Mutating a minibinder against a Lactococcus lactis HIT family protein

Target, the HIT family protein from Lactococcus lactis: MNKYIFCQQIKSEQILSETEHFMVIFDINPVQTGHLLIVSKKHYMDIREMSDEVLFDLVKLEKNLVSKIYDIFEVDGVTIAQNNGSIMDIGTHCHVHVIPRYKNDGFWDNQKVVHHENDILKLKENLLKI

Starting binder: GKLIPVNDFIEFLKKIKPKYSKEGQEFIQNFIEVLEKKAKNNPKMSLKVLLGFAEQMIVAYAGFVDEKDLKKFGKLSEKFLRKKAKEAN

Modelled complex:
Amino acid sequence: MNKYIFCQQIKSEQILSETEHFMVIFDINPVQTGHLLIVSKKHYMDIREMSDEVLFDLVKLEKNLVSKIYDIFEVDGVTIAQNNGSIMDIGTHCHVHVIPRYKNDGFWDNQKVVHHENDILKLKENLLKI
Amino acid sequence: GKLIPVNDFIEFLKKIKPKYSKEGQEFIQNFIEVLEKKAKNNPKMSLKVLLGFAEQMIVAYAGFVDEKDLKKFGKLSEKFLRKKAKEAN
């Protein structure tokens, strides 16, 4: 669903808010009512492609959307989530989920994750370096 | 408040779907699938929650489905859901 929409130009009627680099729309497969997507205007495939200017625009927009959700809804929090790299659905580009959250809403429960081997000590060692 | 069986709304959506354009049918089918997934853990929902999902889906499909079809869908869905909420004990 979402990947199919991204393969087409986003219609002006869908846009709820806009910045220089981003658009805000509703998700067509919402977890909760008010589930938003921040969609990049340029077709980035990974956060690592974004300049500091673009990243600052994104973070400011995220903060503003979290504030708006708290102002409008009686939420317990807001989850922000973004896929980066080839794990993104085919036909999409950089988008950030902004999801209203409530205590015991089950959001993190029942994830069907296939576990992958990795080197956690190598990760730790490299994150401690300057 | 009064809770509406999500499956009653799904059956209503299935009934009205054939009367819409190809794009309208695709929209309604997607909404049915969203609701089917939610019904597994939430078999009943309040009027306000179901109307909220319907409105979000309508806005999310703006420009892909003819405006008249979306407006008709919204009116029919609201009428159905409000009637079901009044009938709930």

All structures and effects on binding described here are computed predictions, not measurements.

Candidate 1. The binder's Ala60, in helix 3, rests against target Ile28 and hydrogen-bonds through its backbone to Gln14. In which direction does A60N push binding? Prediction: Sharply downward. Asn60 bonds to the target's Asp27 backbone, and binder Gly63 to Lys11, but binder Asn30 and Gln56 lose backbone partners on the target. A larger side chain probably does not fit without disturbing its neighbours. The starting binder remains the working design.

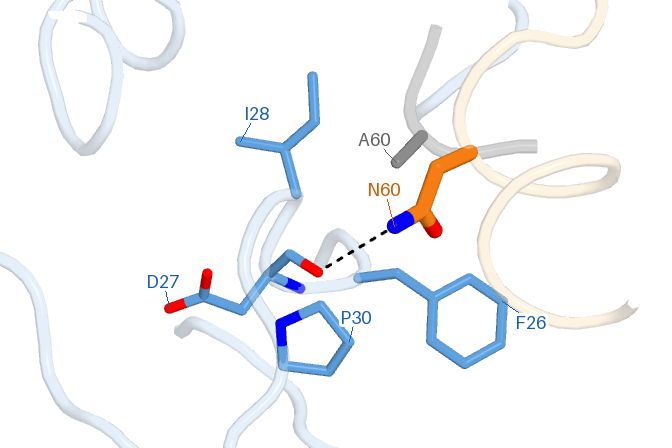
A60N beside target Phe26, Asp27, Ile28 and Pro30, with the old side chain gray, the new one orange and target residues blue. These views use one predicted model apiece and draw its polar contacts as dashes; some don't hold up in repeat predictions, and the text doesn't count them.

Candidate 2. Val49, in binder helix 3, only grazes target Thr33. How does V49A rate as a modification? Prediction: Harmful to binding, most likely, so it is dropped. Ala49 makes no lasting target contact, and binder Lys38, Phe53 and Gln56 each give up an interaction. Valine may help support the surface those residues present.

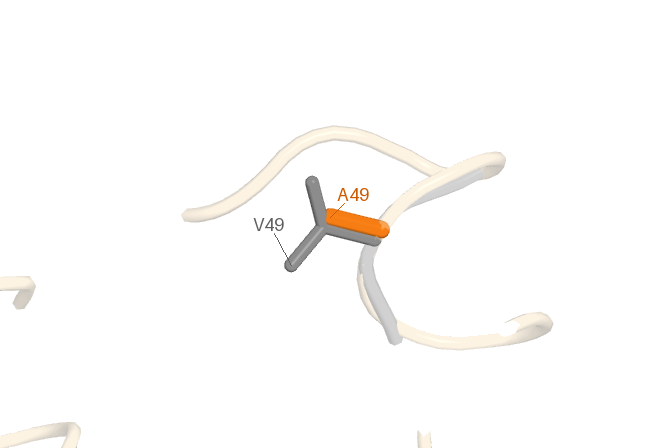
V49A, with no target residue near enough to draw.

Candidate 3. Met57, in binder helix 3, lies against target Ile28 and Pro30. Is the binder improved by M57Y? Prediction: It appears not; binding worsens. Tyr57 keeps Ile28 but loses Pro30, and hydrogen bonds from binder Asn30 and Lys38 to this target loop disappear. Flexible methionine probably follows the loop's contour better than a rigid ring, and it stays.

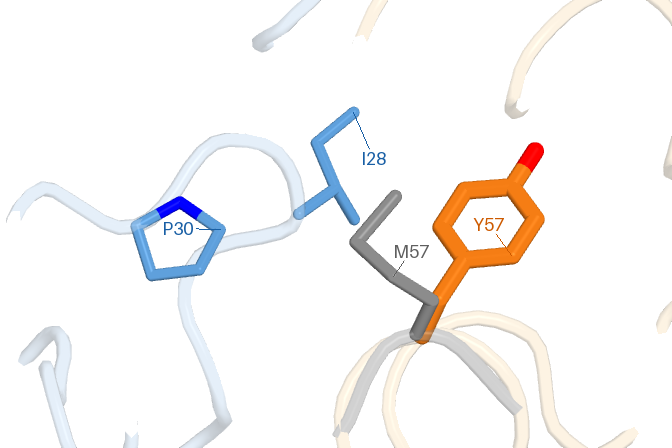
M57Y with target Ile28 and Pro30.

Candidate 4. A60K puts lysine at the binder alanine that meets target Ile28 and Gln14. What should this do to binding strength? Prediction: Probably weaken it greatly. The complex cannot be modelled with confidence, so no new contacts can be described. Together with the asparagine result, this suggests a site too tight for larger polar side chains. Ala60 is retained.

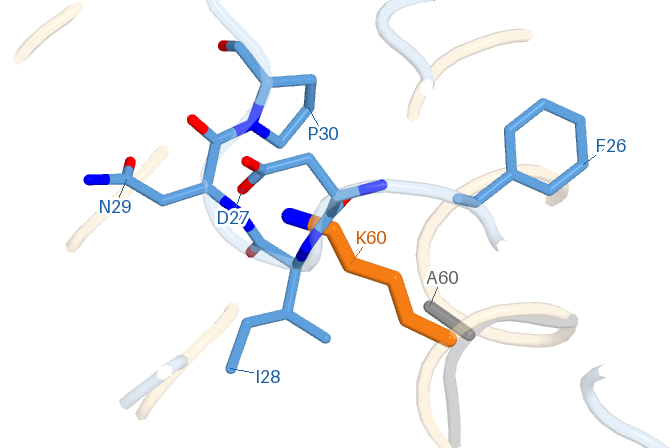
A60K laid onto the earlier design's pose, with target Phe26, Asp27, Ile28, Asn29 and Pro30.

Candidate 5. Gly63, in the binder loop after helix 3, brushes target Lys11 and Glu13. Which way does G63A move binding? Prediction: Steeply downward, and glycine stays. Ala63 settles against Lys11, but the binder loses hydrogen bonds from Asn30 to Ile28, Lys38 to Val31 and Ala60 to Gln14. The loop may need a backbone shape, or a closeness of approach, that glycine allows.

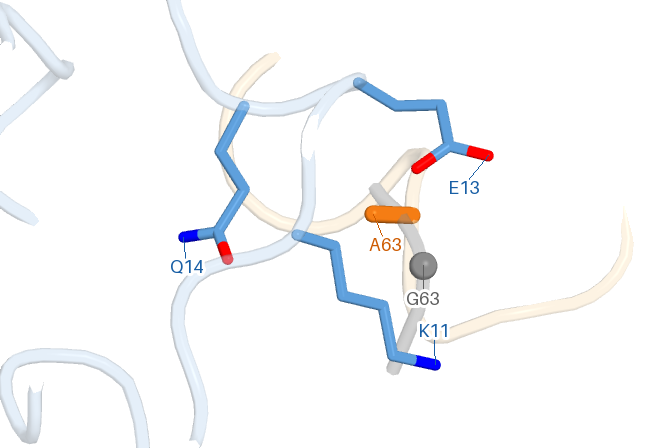
G63A with target Lys11, Glu13 and Gln14.

Candidate 6. In binder helix 2, Asn30 hydrogen-bonds to the target's Ile28 backbone and Val34 leans on Asn29. How does N30Y/V34S rate? Prediction: Most likely harmful to binding. Tyr30 gives up the Ile28 bond and lies against target Met1 and Asn2. Binder Ser34 and Lys38 bond to Asn29, while Lys38 lets go of Val31. The new contacts may be poor substitutes for the backbone bonds, though neither mutation can be blamed alone. Both are discarded.

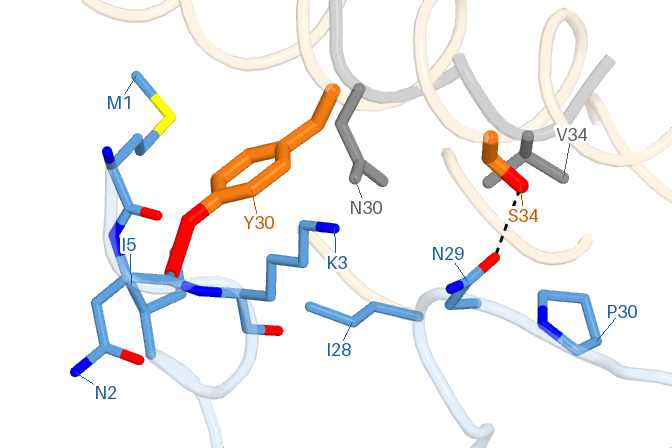
N30Y/V34S with target Met1, Asn2, Lys3, Ile5, Ile28, Asn29 and Pro30.

Candidate 7. N30H changes only the binder asparagine that bonds to the target's Ile28 backbone. Does it improve the binder? Prediction: It appears so. His30 preserves that bond, presses against Ile28 and hydrogen-bonds to Asn29, although binder Val34 loses touch with Asn29. Histidine may suit this spot by combining a polar group with a flat packing surface. N30H enters the working design.

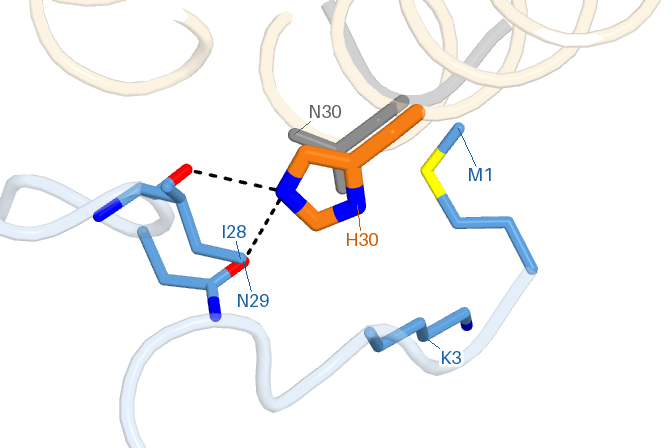
N30H with target Met1, Lys3, Ile28 and Asn29.

Candidate 8. Phe53, in binder helix 3, covers target Pro30, Gln32 and Thr33. What effect on binding would be expected from F53Y? Prediction: Probably none. Tyr53 keeps the packing and adds hydrogen bonds to the backbone of Val31 and Thr33. These may merely repay the cost of taking the hydroxyl out of water. Phe53 stays.

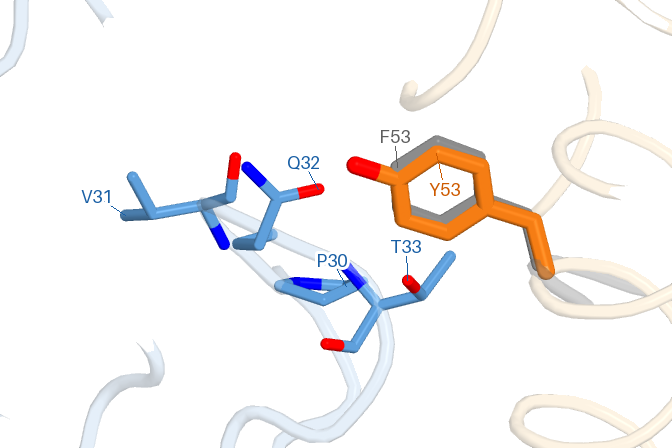
F53Y with target Pro30, Val31, Gln32 and Thr33.

Candidate 9. Val59, in binder helix 3, sits against target Phe26. In which direction does V59L push binding? Prediction: Upward. Leu59 has the same partner, so no new contact explains the gain. Its longer hydrophobic side chain may fit the ring more snugly, and leucine generally favors helices more than valine does. V59L joins N30H in the working design.

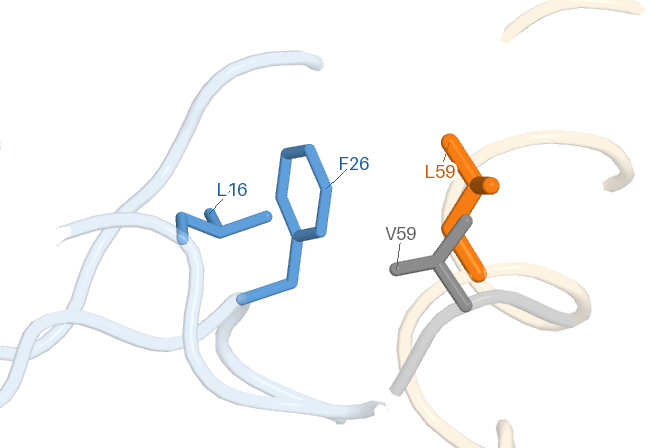
V59L with target Leu16 and Phe26.

Candidate 10. With Leu59 in place, binder Phe53 still lies over target Pro30, Gln32 and Thr33. How does F53Y rate in this setting? Prediction: Neutral for binding, most likely. Tyr53 packs as before and bonds to the Val31 backbone, this time without the bond to Thr33. The hydroxyl again seems to bring no net benefit and is not adopted.

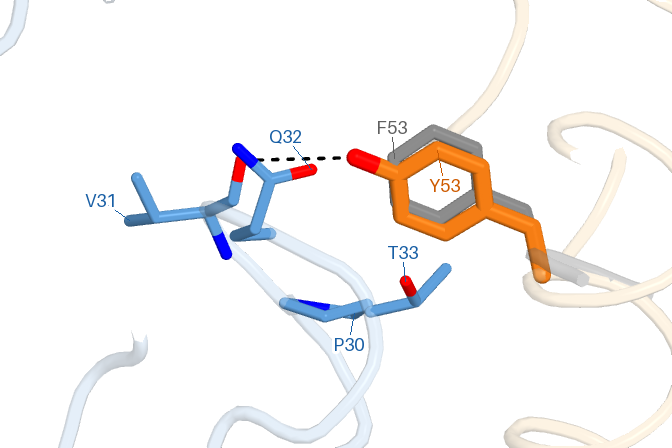
F53Y with target Pro30, Val31, Gln32 and Thr33.

Candidate 11. Arg82, in binder helix 4, has no persistent contact with the target. Is the binder improved by R82K? Prediction: It appears not; binding is essentially unchanged. Lys82 also stays clear of the target, and exchanging positive side chains away from the interface presumably matters little. Arg82 remains.

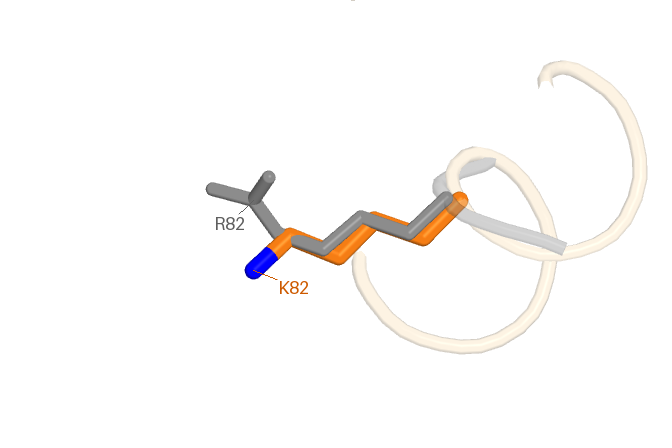
R82K, with no target residue within drawing range.

Candidate 12. Binder His30 rests on target Ile28 and hydrogen-bonds to its backbone and to Asn29. What should the reversion H30N do to binding? Prediction: Probably nothing much. Asn30 keeps only the Ile28 backbone bond, while binder Lys38 regains Val31 and Met57 regains Pro30. Those contacts may compensate, so histidine's earlier advantage looks uncertain or dependent on context. His30 stays in the working design.

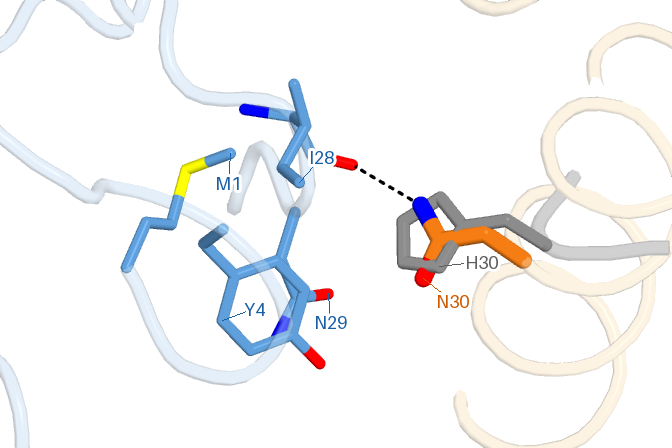
H30N with target Met1, Tyr4, Ile28 and Asn29.

Candidate 13. Gln56, in binder helix 3, lies against target Phe26 and Pro30 and hydrogen-bonds to the backbone of Asp27, Gly34 and His35. Where does Q56A send binding? Prediction: Far downward. Ala56 holds no stable target contact, and binder Met57 settling on Pro30 is little compensation. Glutamine's reach and its amide, which both donates and accepts hydrogen bonds, probably make it an anchor for this loop. It is kept.

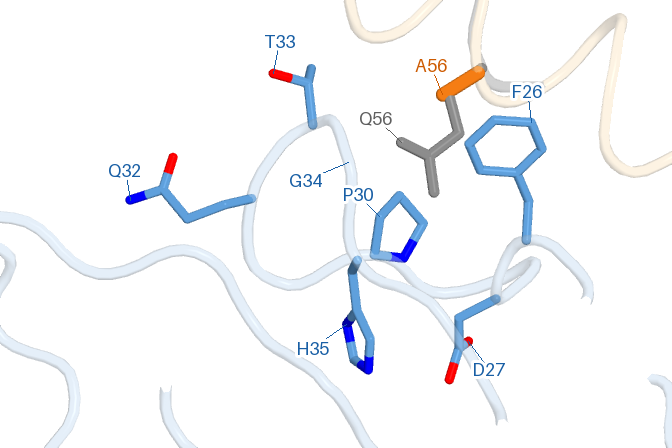
Q56A with target Phe26, Asp27, Pro30, Gln32, Thr33, Gly34 and His35.

Candidate 14. Binder Phe53 covers target Pro30, Gln32 and Thr33, while Phe64, in the loop after helix 3, meets Gln9, Lys11 and Gln14. How does F53N/F64Q rate? Prediction: Most likely neutral for binding, and the pair is not adopted. Asn53 only skims Thr33. Gln64 stays against Lys11 and Gln14 and hydrogen-bonds to Gln14 and the Gln9 backbone. A gain on this polar patch could be offsetting lost packing at position 53, or both changes could matter little.

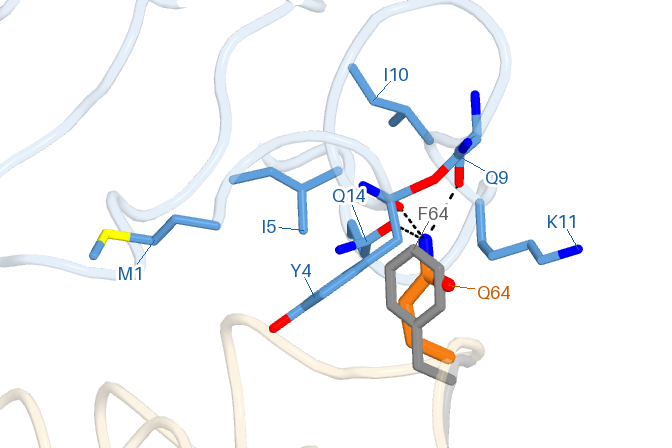
F64Q with target Met1, Tyr4, Ile5, Gln9, Ile10, Lys11 and Gln14.

Candidate 15. Tyr61, in binder helix 3, rests on target Ile28, and binder Phe64 on Gln9, Lys11 and Gln14. Does Y61F/F64S improve the binder? Prediction: It appears so, and both mutations enter the working design. Phe61 keeps Ile28, while Ser64 trades packing for a hydrogen bond to Gln14. Elsewhere in the binder, the Ala62 backbone also bonds to Gln14, Met57 regains Pro30, and His30 loses its bond to Asn29. A nonpolar ring plausibly suits isoleucine and a small polar residue suits glutamine, but the credit cannot be divided.

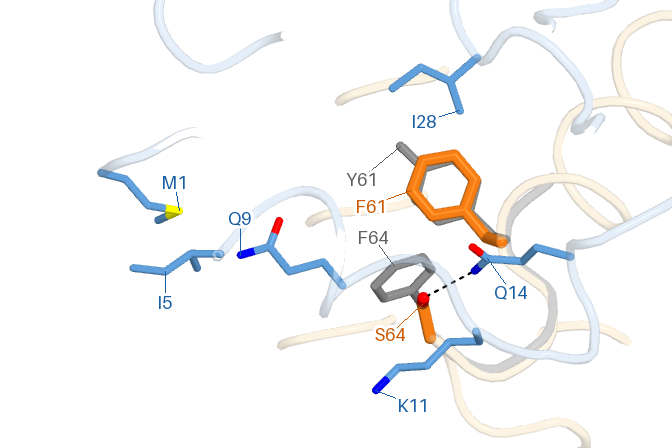
Y61F/F64S with target Met1, Ile5, Gln9, Lys11, Gln14 and Ile28.

Candidate 16. Binder Phe53 lies across target Pro30, Gln32 and Thr33, and the binder's loop residue Ala62 touches Glu13 and bonds through its backbone to Gln14. What should F53I/A62S do to binding strength? Prediction: Probably weaken it, so the pair is dropped. Ile53 makes only glancing contact with Thr33, and Ser62 keeps the Gln14 bond but leaves Glu13. Lost packing at either site may be responsible. Since candidate 14 tolerates losing the ring, position 53 cannot be singled out.

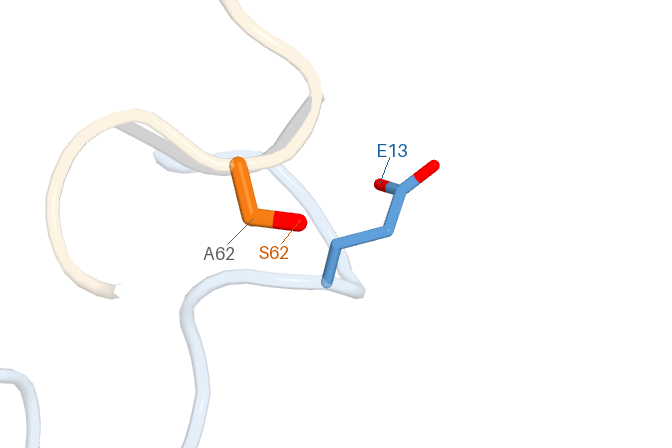
A62S with target Glu13.

The best design overall is candidate 15, which carries N30H/V59L/Y61F/F64S. It has a confidently modelled interface and is predicted to bind far better than the starting binder.

Final binder: GKLIPVNDFIEFLKKIKPKYSKEGQEFIQHFIEVLEKKAKNNPKMSLKVLLGFAEQMILAFAGSVDEKDLKKFGKLSEKFLRKKAKEAN

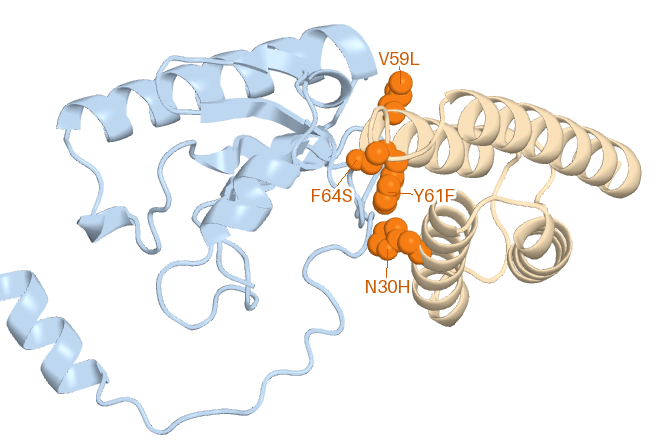
The whole final complex, with the target pale blue, the binder pale orange and the side chains that differ from the start as orange spheres.

What does this target want from a binder? The predictions favor a close fit to its surface from Phe26 to His35, with hydrogen bonds to the exposed backbone. Binder Gln56 is the clearest anchor. Around it, they favor hydrophobic side chains: Leu59 on target Phe26, flexible Met57 on Ile28 and Pro30, and Phe61 on Ile28. Phenylalanine or tyrosine at binder position 53 covers Pro30, Gln32 and Thr33, though a ring is not shown to be essential. From helix 2, histidine or asparagine at position 30 bonds to the Ile28 backbone, with Val34 against Asn29 and Lys38 reaching the Pro30 backbone.

Near target Glu13 and Gln14, the predictions favor small binder residues: Ala60, Ala62, Gly63 and polar Ser64, the last supported only together with Phe61. They argue most strongly against larger polar residues at position 60, even a methyl group at 63, and cutting back Gln56. Tyrosine at 57, alanine at 49 and the pairs N30Y/V34S and F53I/A62S are also disfavored. A new hydrogen bond is not enough to raise predicted binding, particularly when existing bonds to the target's backbone are lost.